Designing a minibinder against Ypar30

Target, Ypar30 from Pseudomonas alcaligenes: MKVTPYIDILGAPFGALQEAVLTAFGAPMSERVNRLNQSELTYKDVTFRFSPQPEGKLIEATVCSEFFQIKGCNISPNHMREISFRELGFVVAKLDIDSFVAQGFIVSPKFGLAFDPNDECALTVFSRSELAEWQRLA

Starting binder: MPRSRRDELADPRYVEEQLARIKDPAIRERARRYLEQLGLNPDAPGDFTRSDVRLLIRHFLARVQ

Co-folded model of the target and the binder:
Amino acid sequence: MKVTPYIDILGAPFGALQEAVLTAFGAPMSERVNRLNQSELTYKDVTFRFSPQPEGKLIEATVCSEFFQIKGCNISPNHMREISFRELGFVVAKLDIDSFVAQGFIVSPKFGLAFDPNDECALTVFSRSELAEWQRLA
Amino acid sequence: MPRSRRDELADPRYVEEQLARIKDPAIRERARRYLEQLGLNPDAPGDFTRSDVRLLIRHFLARVQ
């Protein structure tokens, strides 16, 4: 799975309408509106999440892949789950010196990632518009 | 065949584990009440998914500052 920080997830650009993602990726495995009134499209290794209507823009995705690539770096969420939270913090800090801990998440503002080591789908990729919210969680 | 647990229904243990990640006990209890106000009974979460629990807690925390 390929992610371009703050730009796209598998070629789906942040800010894209749900219709554009449906056209590019086809029928999802499931579709719902969550309790925050955000539309969710679930595919095999990714759930795309859209801001509430009428805006309806791609703002984040949850990645369940065993393996993904960001800026030519290969990242293994499963491997990151196997180490302690403290060790994971050091691993992420090596990639992004501005990384921080926010209520059990390890967040990289450089890459627009939030890692939750206690979850099988350990990784959230978020748009730049969501960064301030993650910073407030710190 | 392994599958993602993100779409699984939350159970009471999962809800308590997620709340326990909040460091400040007073904020933790406010988060619990927030979930209850949205209809999530921590002892019987019903049709709330694990993803729902994480999203709602994150949403609450971003607003409590």

All structures and binding outcomes here are computed predictions, untested by experiment.

1. Binder loop residue K23 has no steady contact with the target. What is the binding outcome of K23R? Result: No meaningful shift is predicted, and the starting design stays. The arginine only grazes target Q103, so trading one positive side chain for another probably matters little here.

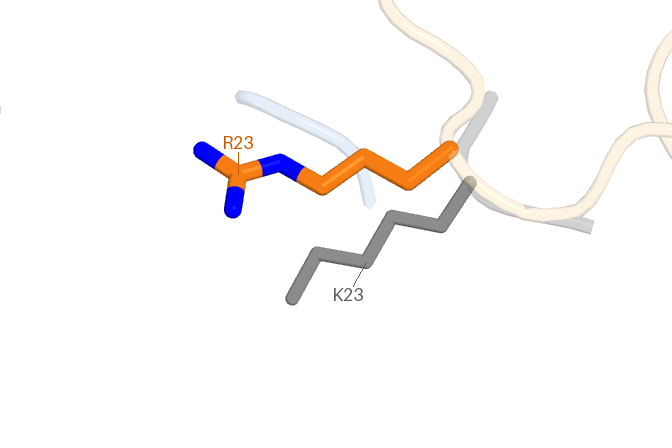
K23R, with the old side chain gray and the new one orange; target residues, blue in other close-ups, are too distant to appear. Only one of the repeated predictions is pictured each time, with dashes for its possible hydrogen bonds; the description keeps to bonds found in a majority of the models.

2. In the binder's loops, R6 rests on target T62, C64 and C121, and F48 on target R35. In its helix 3, S51 skims the target and D52 forms a salt bridge with target R32. Is R6Q, F48Y, S51D and D52G together an upgrade? Result: No, a large predicted downgrade. The candidate has no reliable bound pose. Glycine removes a charge pair and may loosen the helix, though no swap can be singled out.

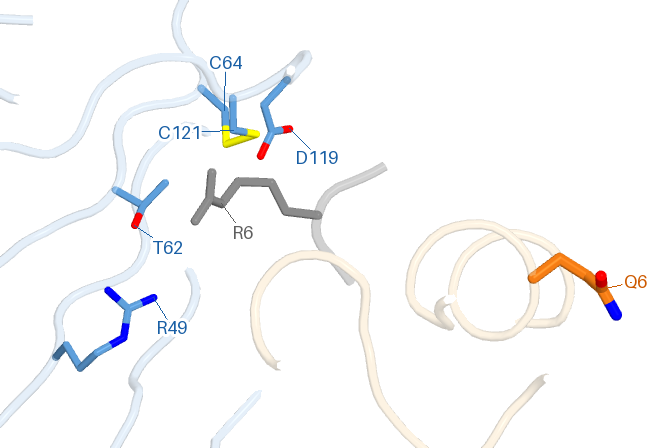
R6Q, overlaid on the earlier pose, with target R49, T62, C64, D119 and C121.

3. Binder R5 touches target E120, while binder R21 (helix 1), D52 and R63 (helix 3) form salt bridges with target D116, R32 and E133, respectively. Should we worry that R5M, R21L, D52N and R63I might wreck binding? Result: Yes, binding is predicted to worsen greatly. No dependable complex emerges, plausibly because these neutral side chains give up much of the charge matching.

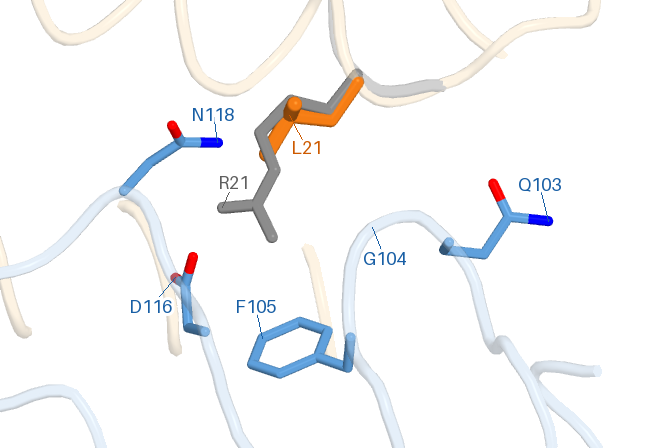
R21L, overlaid on the earlier pose, with target Q103, G104, F105 and D116.

4. Binder I22, in the loop after helix 1, brushes target Q103. Does I22T reduce affinity? Result: No, it raises predicted affinity, giving the best design so far. T22 still only brushes that glutamine, but neighbouring R21 now meets target Q103 and F105 and hydrogen-bonds to the Q103 backbone. Binder L61 loses target L137. The smaller, polar threonine may let its neighbour settle against the target loop.

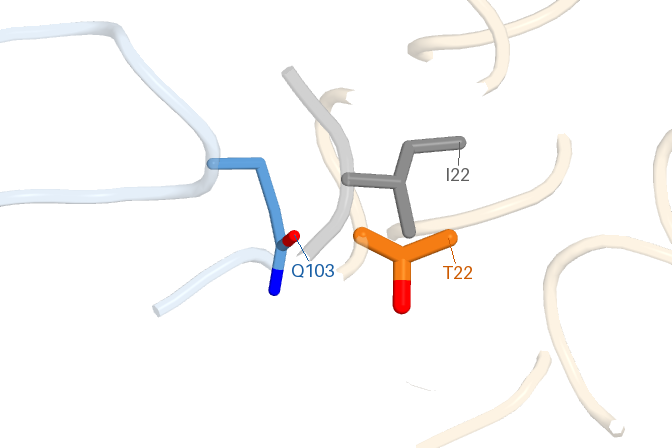
I22T beside target Q103.

5. Binder F48 lies against target R35. What verdict describes the predicted binding consequence of F48Y? Result: Decline. Tyrosine keeps that contact, but binder D52 loses a salt bridge to target R35, and binder R21 slips from target Q103 and F105 toward G104. The added hydroxyl may disturb the fit around the target arginine.

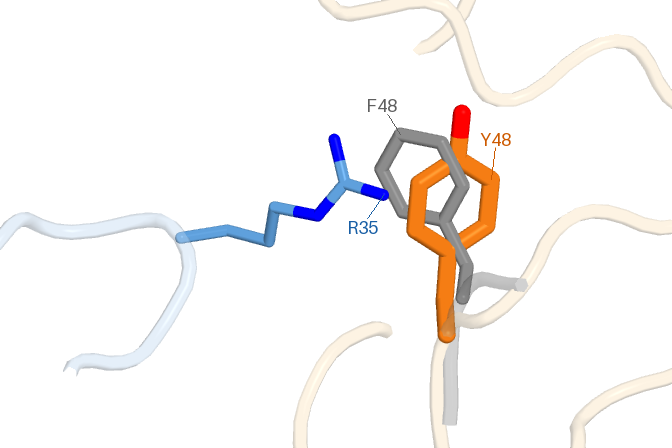
F48Y beside target R35.

6. Binder D11 (loop) and A20 (helix 1) lack steady contacts, F48 meets target R35, and L61 (helix 3) meets target Q103. Should D11T, A20D, F48L and L61V be considered a gain-of-binding combination? Result: Yes, the predicted gain is large, and all four swaps join I22T in the best design so far. L48 keeps target R35, V61 sits against target L137, and binder T22 gains a hydrogen bond to target Q103. Smaller hydrophobic side chains may seat the binder better, but the credit cannot be divided.

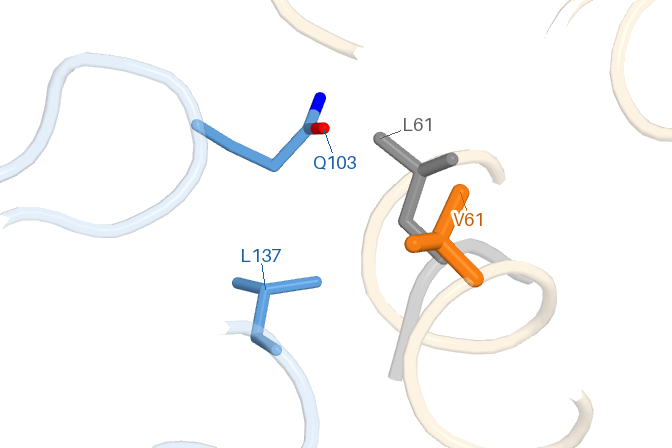
L61V with target Q103 and L137.

7. Along binder helix 3, R54 pairs with target D116 and D119, L55 touches target L36 and R49, R58 pairs with target E60 and E133, and A62 meets target E133 and R136. What is the binding outcome of R54V, L55Q, R58M and A62P? Result: A large predicted reduction. The binder cannot be placed with confidence. Lost salt bridges, a polar replacement for leucine and a helix-breaking proline could all contribute.

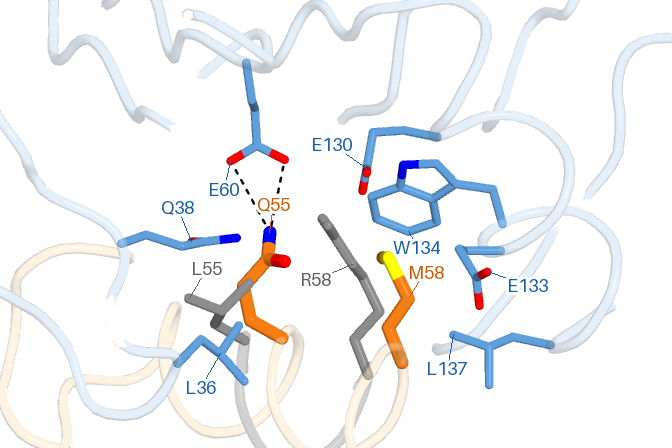
R58M and L55Q with target L36, E60, E133, W134 and L137.

8. Binder T22 hydrogen-bonds to target Q103, L38 (helix 2) makes a backbone hydrogen bond to target R35, and R58 and V61 both touch target L137. Is the candidate with T22A, L38E, R58Y and V61W an upgrade? Result: No, a steep downgrade in the model. It finds no convincing pose. The aromatic rings may crowd the target helix, and tyrosine cannot replace the salt bridges of binder R58.

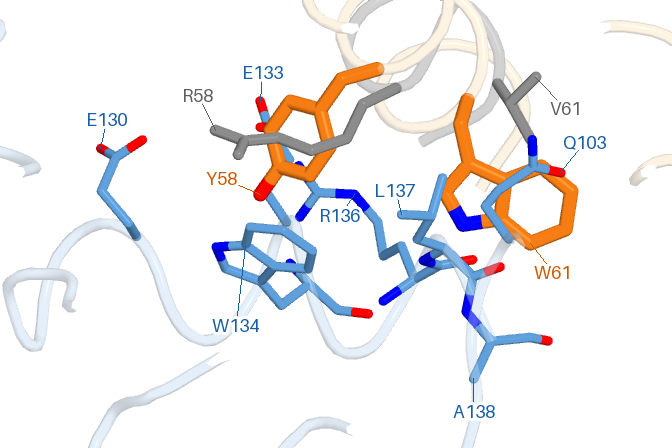
R58Y and V61W, overlaid on the earlier pose, with target Q103, E133, W134 and L137.

9. Binder P2 rests on target S65, E66 and C121, Y34 (helix 2) grazes target L36, and R58 and A62 both meet target E133. Is there cause to fear for binding with P2M, Y34R, R58E and A62L? Result: Yes, it is predicted to become far weaker. The bound arrangement is uncertain. One likely factor is the charge reversal at binder position 58, which would face target E60 and E133 with another acid.

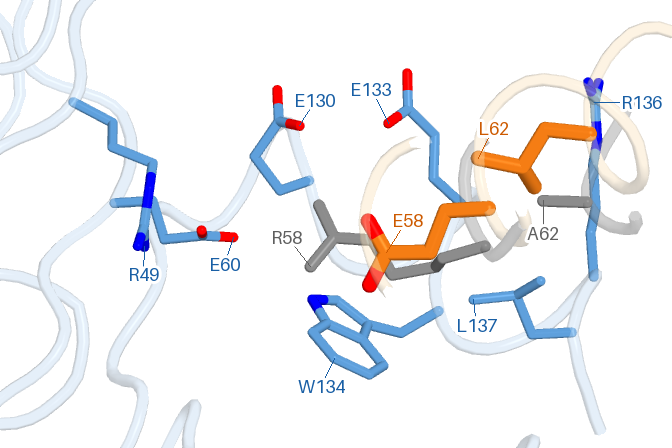
R58E and A62L with target R49, E60, E133, R136 and L137.

10. Binder S4 skims the target around C121, L55 and H59 touch target L36, and V61 touches target L137. Do S4G, L55M, H59K and V61I reduce affinity? Result: Yes, predicted affinity falls sharply. There is no trustworthy pose to explain why. Helix 3 may be sensitive to side-chain shape, though the new charge or flexible glycine could also matter.

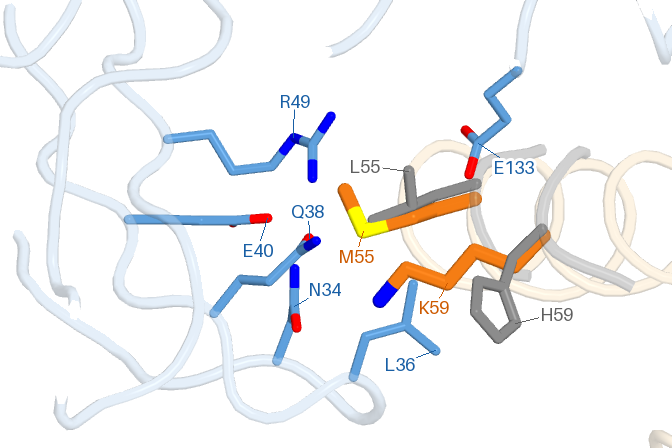
L55M and H59K, overlaid on the earlier pose, with target L36, Q38, R49 and E133.

11. Binder R3 grazes target C64 and C121, L38 bonds to target R35, R54 meets target F105, D116 and D119, and A62 lies against target E133. What is the predicted consequence of R3F, L38E, R54F and A62Q? Result: Decline. E38 adds a salt bridge to target R35, and Q62 hydrogen-bonds to the target E133 backbone. F54 keeps target F105 but loses both aspartates, which may outweigh those gains.

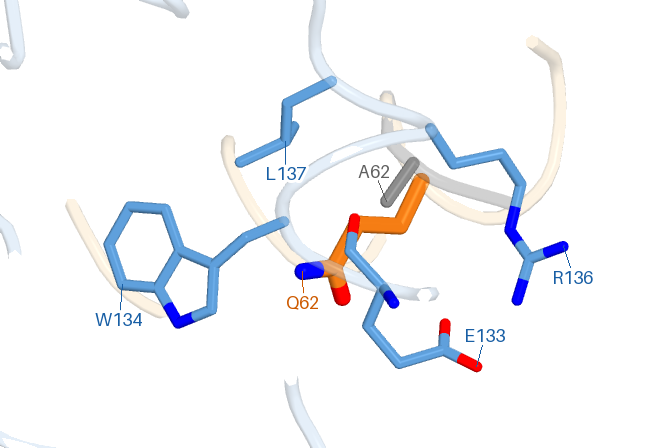
A62Q with target E133, W134, R136 and L137.

12. Binder M1 and R3 touch the target only lightly, while A62 and the terminal Q65 both hydrogen-bond to target R136, with Q65 also bonding to target L137. Do M1P, R3V, A62R and Q65N make a gain-of-binding candidate? Result: No, it is predicted to lose binding heavily. R62 pairs with target E130 but drops its bond to target R136, and the shorter N65 loses target L137. Binder R6 also nears target R49, a like charge. Looser anchoring and repulsion may both count.

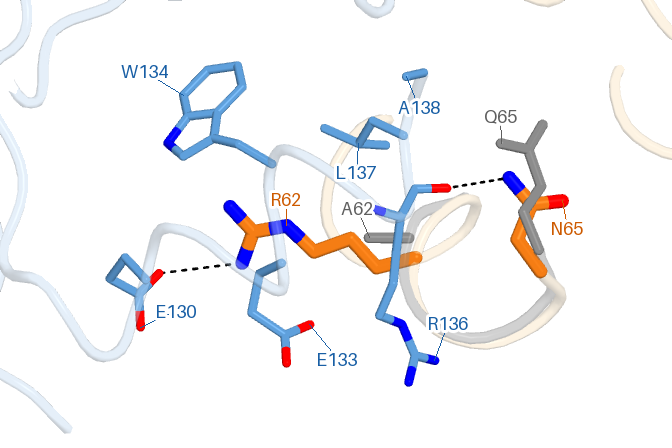
A62R and Q65N with target E130, E133, R136 and L137.

13. Binder R3 and S4 brush target C64 and C121. Binder R21 and R54 both pair with target D116, and R54 also with target D119. What is the binding outcome of R3M, S4R, R21S and R54W? Result: A large computed reduction. R4 gains hydrogen bonds to target Y43, K44 and T47, S21 touches target Q103, and W54 lies on target F105 and T124. These contacts probably cannot repay the lost salt bridges.

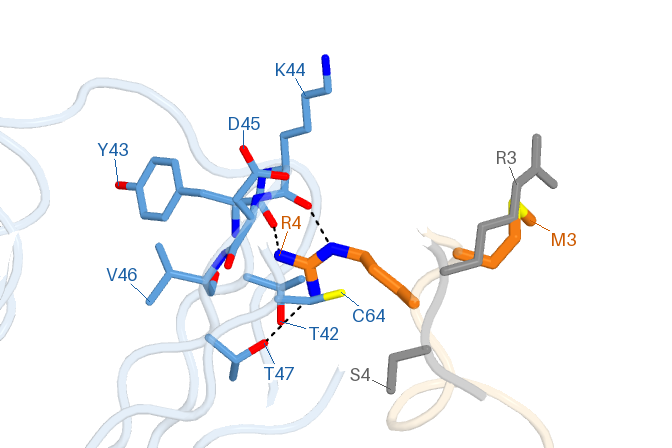
S4R and R3M with target Y43, K44, T47 and C64.

14. Binder E16, in helix 1, has no lasting target contact. Is E16Q an upgrade? Result: No, more of a predicted sidegrade, and it is not kept. Q16 also stays clear of the target, which may be why the charge matters little.

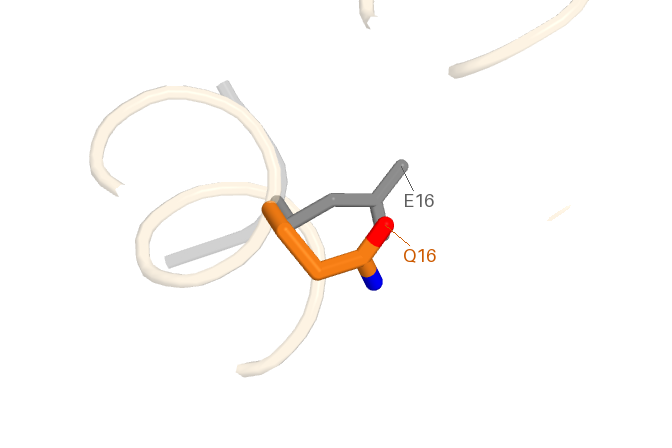
E16Q, with no target residue near enough to draw.

15. Binder R21 pairs with target D116, H59 touches target L36, and A62 and Q65 bond to target R136. Should R21L, H59Y, A62S and Q65A worry us? Result: Yes, binding is expected to worsen. Y59 adds hydrogen bonds to target Q38 and E130, and S62 keeps alanine's contacts. However, L21 loses the salt bridge and A65 the bonds to the target backbone, possibly the greater cost.

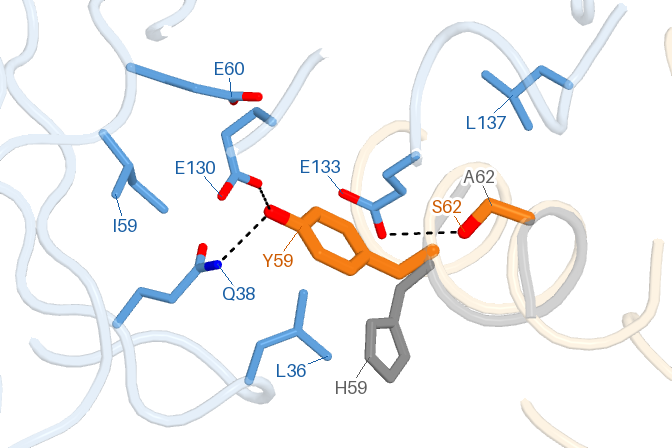
A62S and H59Y with target L36, Q38, E130, E133 and L137.

16. Binder R6 hydrogen-bonds to target T62, Q18 grazes target Q103, R21 holds target Q103, G104 and D116, and L48 touches target R35. Do R6A, Q18E, R21L and L48F reduce affinity? Result: Yes, greatly, by prediction. A6 trades target T62 for a backbone bond to target D119, while E18 and F48 keep their predecessors' contacts. L21 loses target D116, and binder R54 loses its bridge to target D119, again suggesting that this acidic patch needs positive partners.

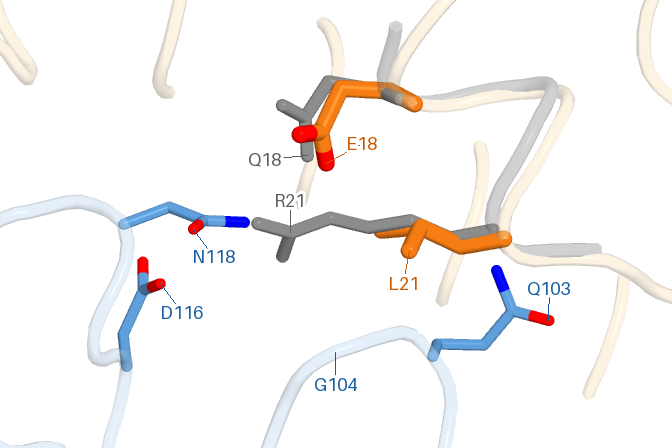
R21L and Q18E with target Q103, G104, D116 and N118.

17. Binder R6 bonds to target T62, L38 to target R35, and R54 to target D116 and D119, while binder L56 rests on target R35 and L36. Which word sums up the predicted effect of R6Q, L38P, R54I and L56F? Result: Decline. F56 additionally reaches target N34, but Q6 and P38 lose their hydrogen bonds, and I54 retains only target F105. Extra packing seems a poor exchange for these polar links.

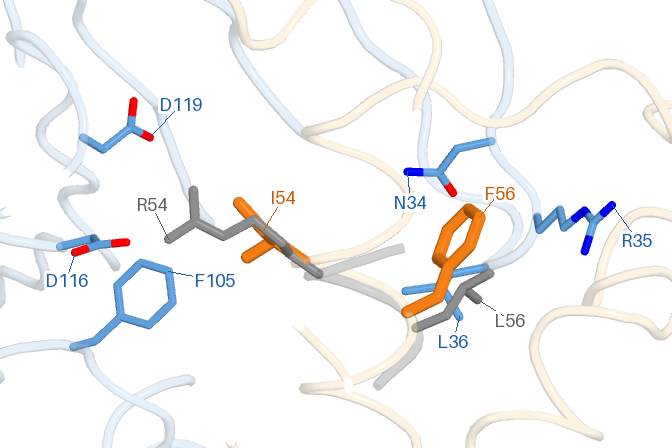
L56F and R54I with target N34, R35, L36, F105, D116 and D119.

18. Binder R3 grazes target C64 and C121, R6 bonds to target T62, loop residue T49 brushes target R32, and L55 touches target L36 and R49. Should R3L, R6N, T49W and L55V count as a gain of binding? Result: No, predicted binding is about level, and the swaps are not kept. The pose shifts: N6 hydrogen-bonds to target T47 and T62, W49 lies on target R32, and V55 loses target L36. Gains and losses may cancel.

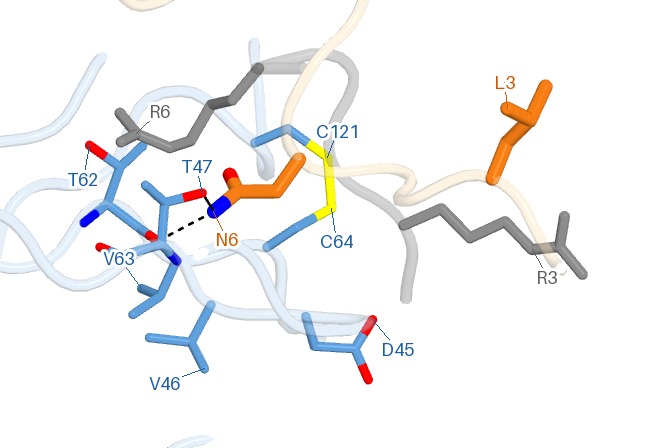
R6N and R3L, with the old binder overlaid on the new pose, beside target T47, T62, C64 and C121.

The best design overall is candidate 6, which carries D11T, A20D, I22T, F48L and L61V. Its interface is confidently modelled, and it is predicted to bind far better than the start.

Final binder: MPRSRRDELATPRYVEEQLDRTKDPAIRERARRYLEQLGLNPDAPGDLTRSDVRLLIRHFVARVQ

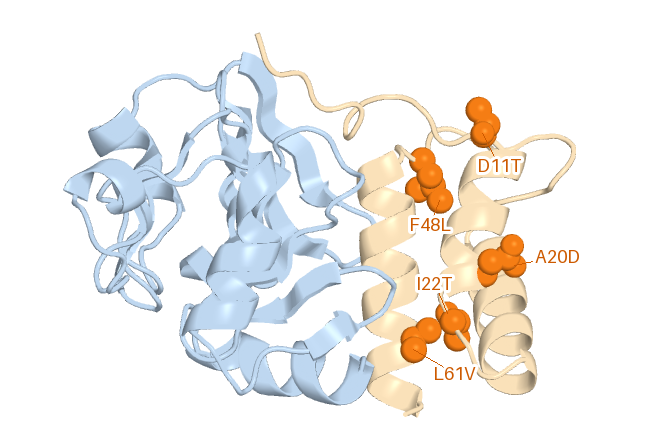
The final complex, with the target pale blue, the binder pale orange and side chains that differ from the start as orange spheres.

The predictions favor a binder whose helix 3 carries the interface with matched charges. Binder R54, helped by R21 from helix 1, serves the target's D116 and D119 patch, and binder R58 serves target E60 and E133. Binder D47 and D52 answer target R35 and R32.

Around these pairs, the favored side chains are modest and hydrophobic: binder L48, L55 and L56 against target R35 and L36, V61 against target L137, and A62 against target E133. Hydrogen bonds secure the edges, from binder T22 to target Q103, R6 to target T62, and Q65 to the backbone of target R136 and L137.

The predictions argue against tyrosine at binder position 48 and against removing binder R21, R54 or R58, even when new contacts appear elsewhere. Those arginines were only ever swapped alongside other residues, so their individual importance remains an inference.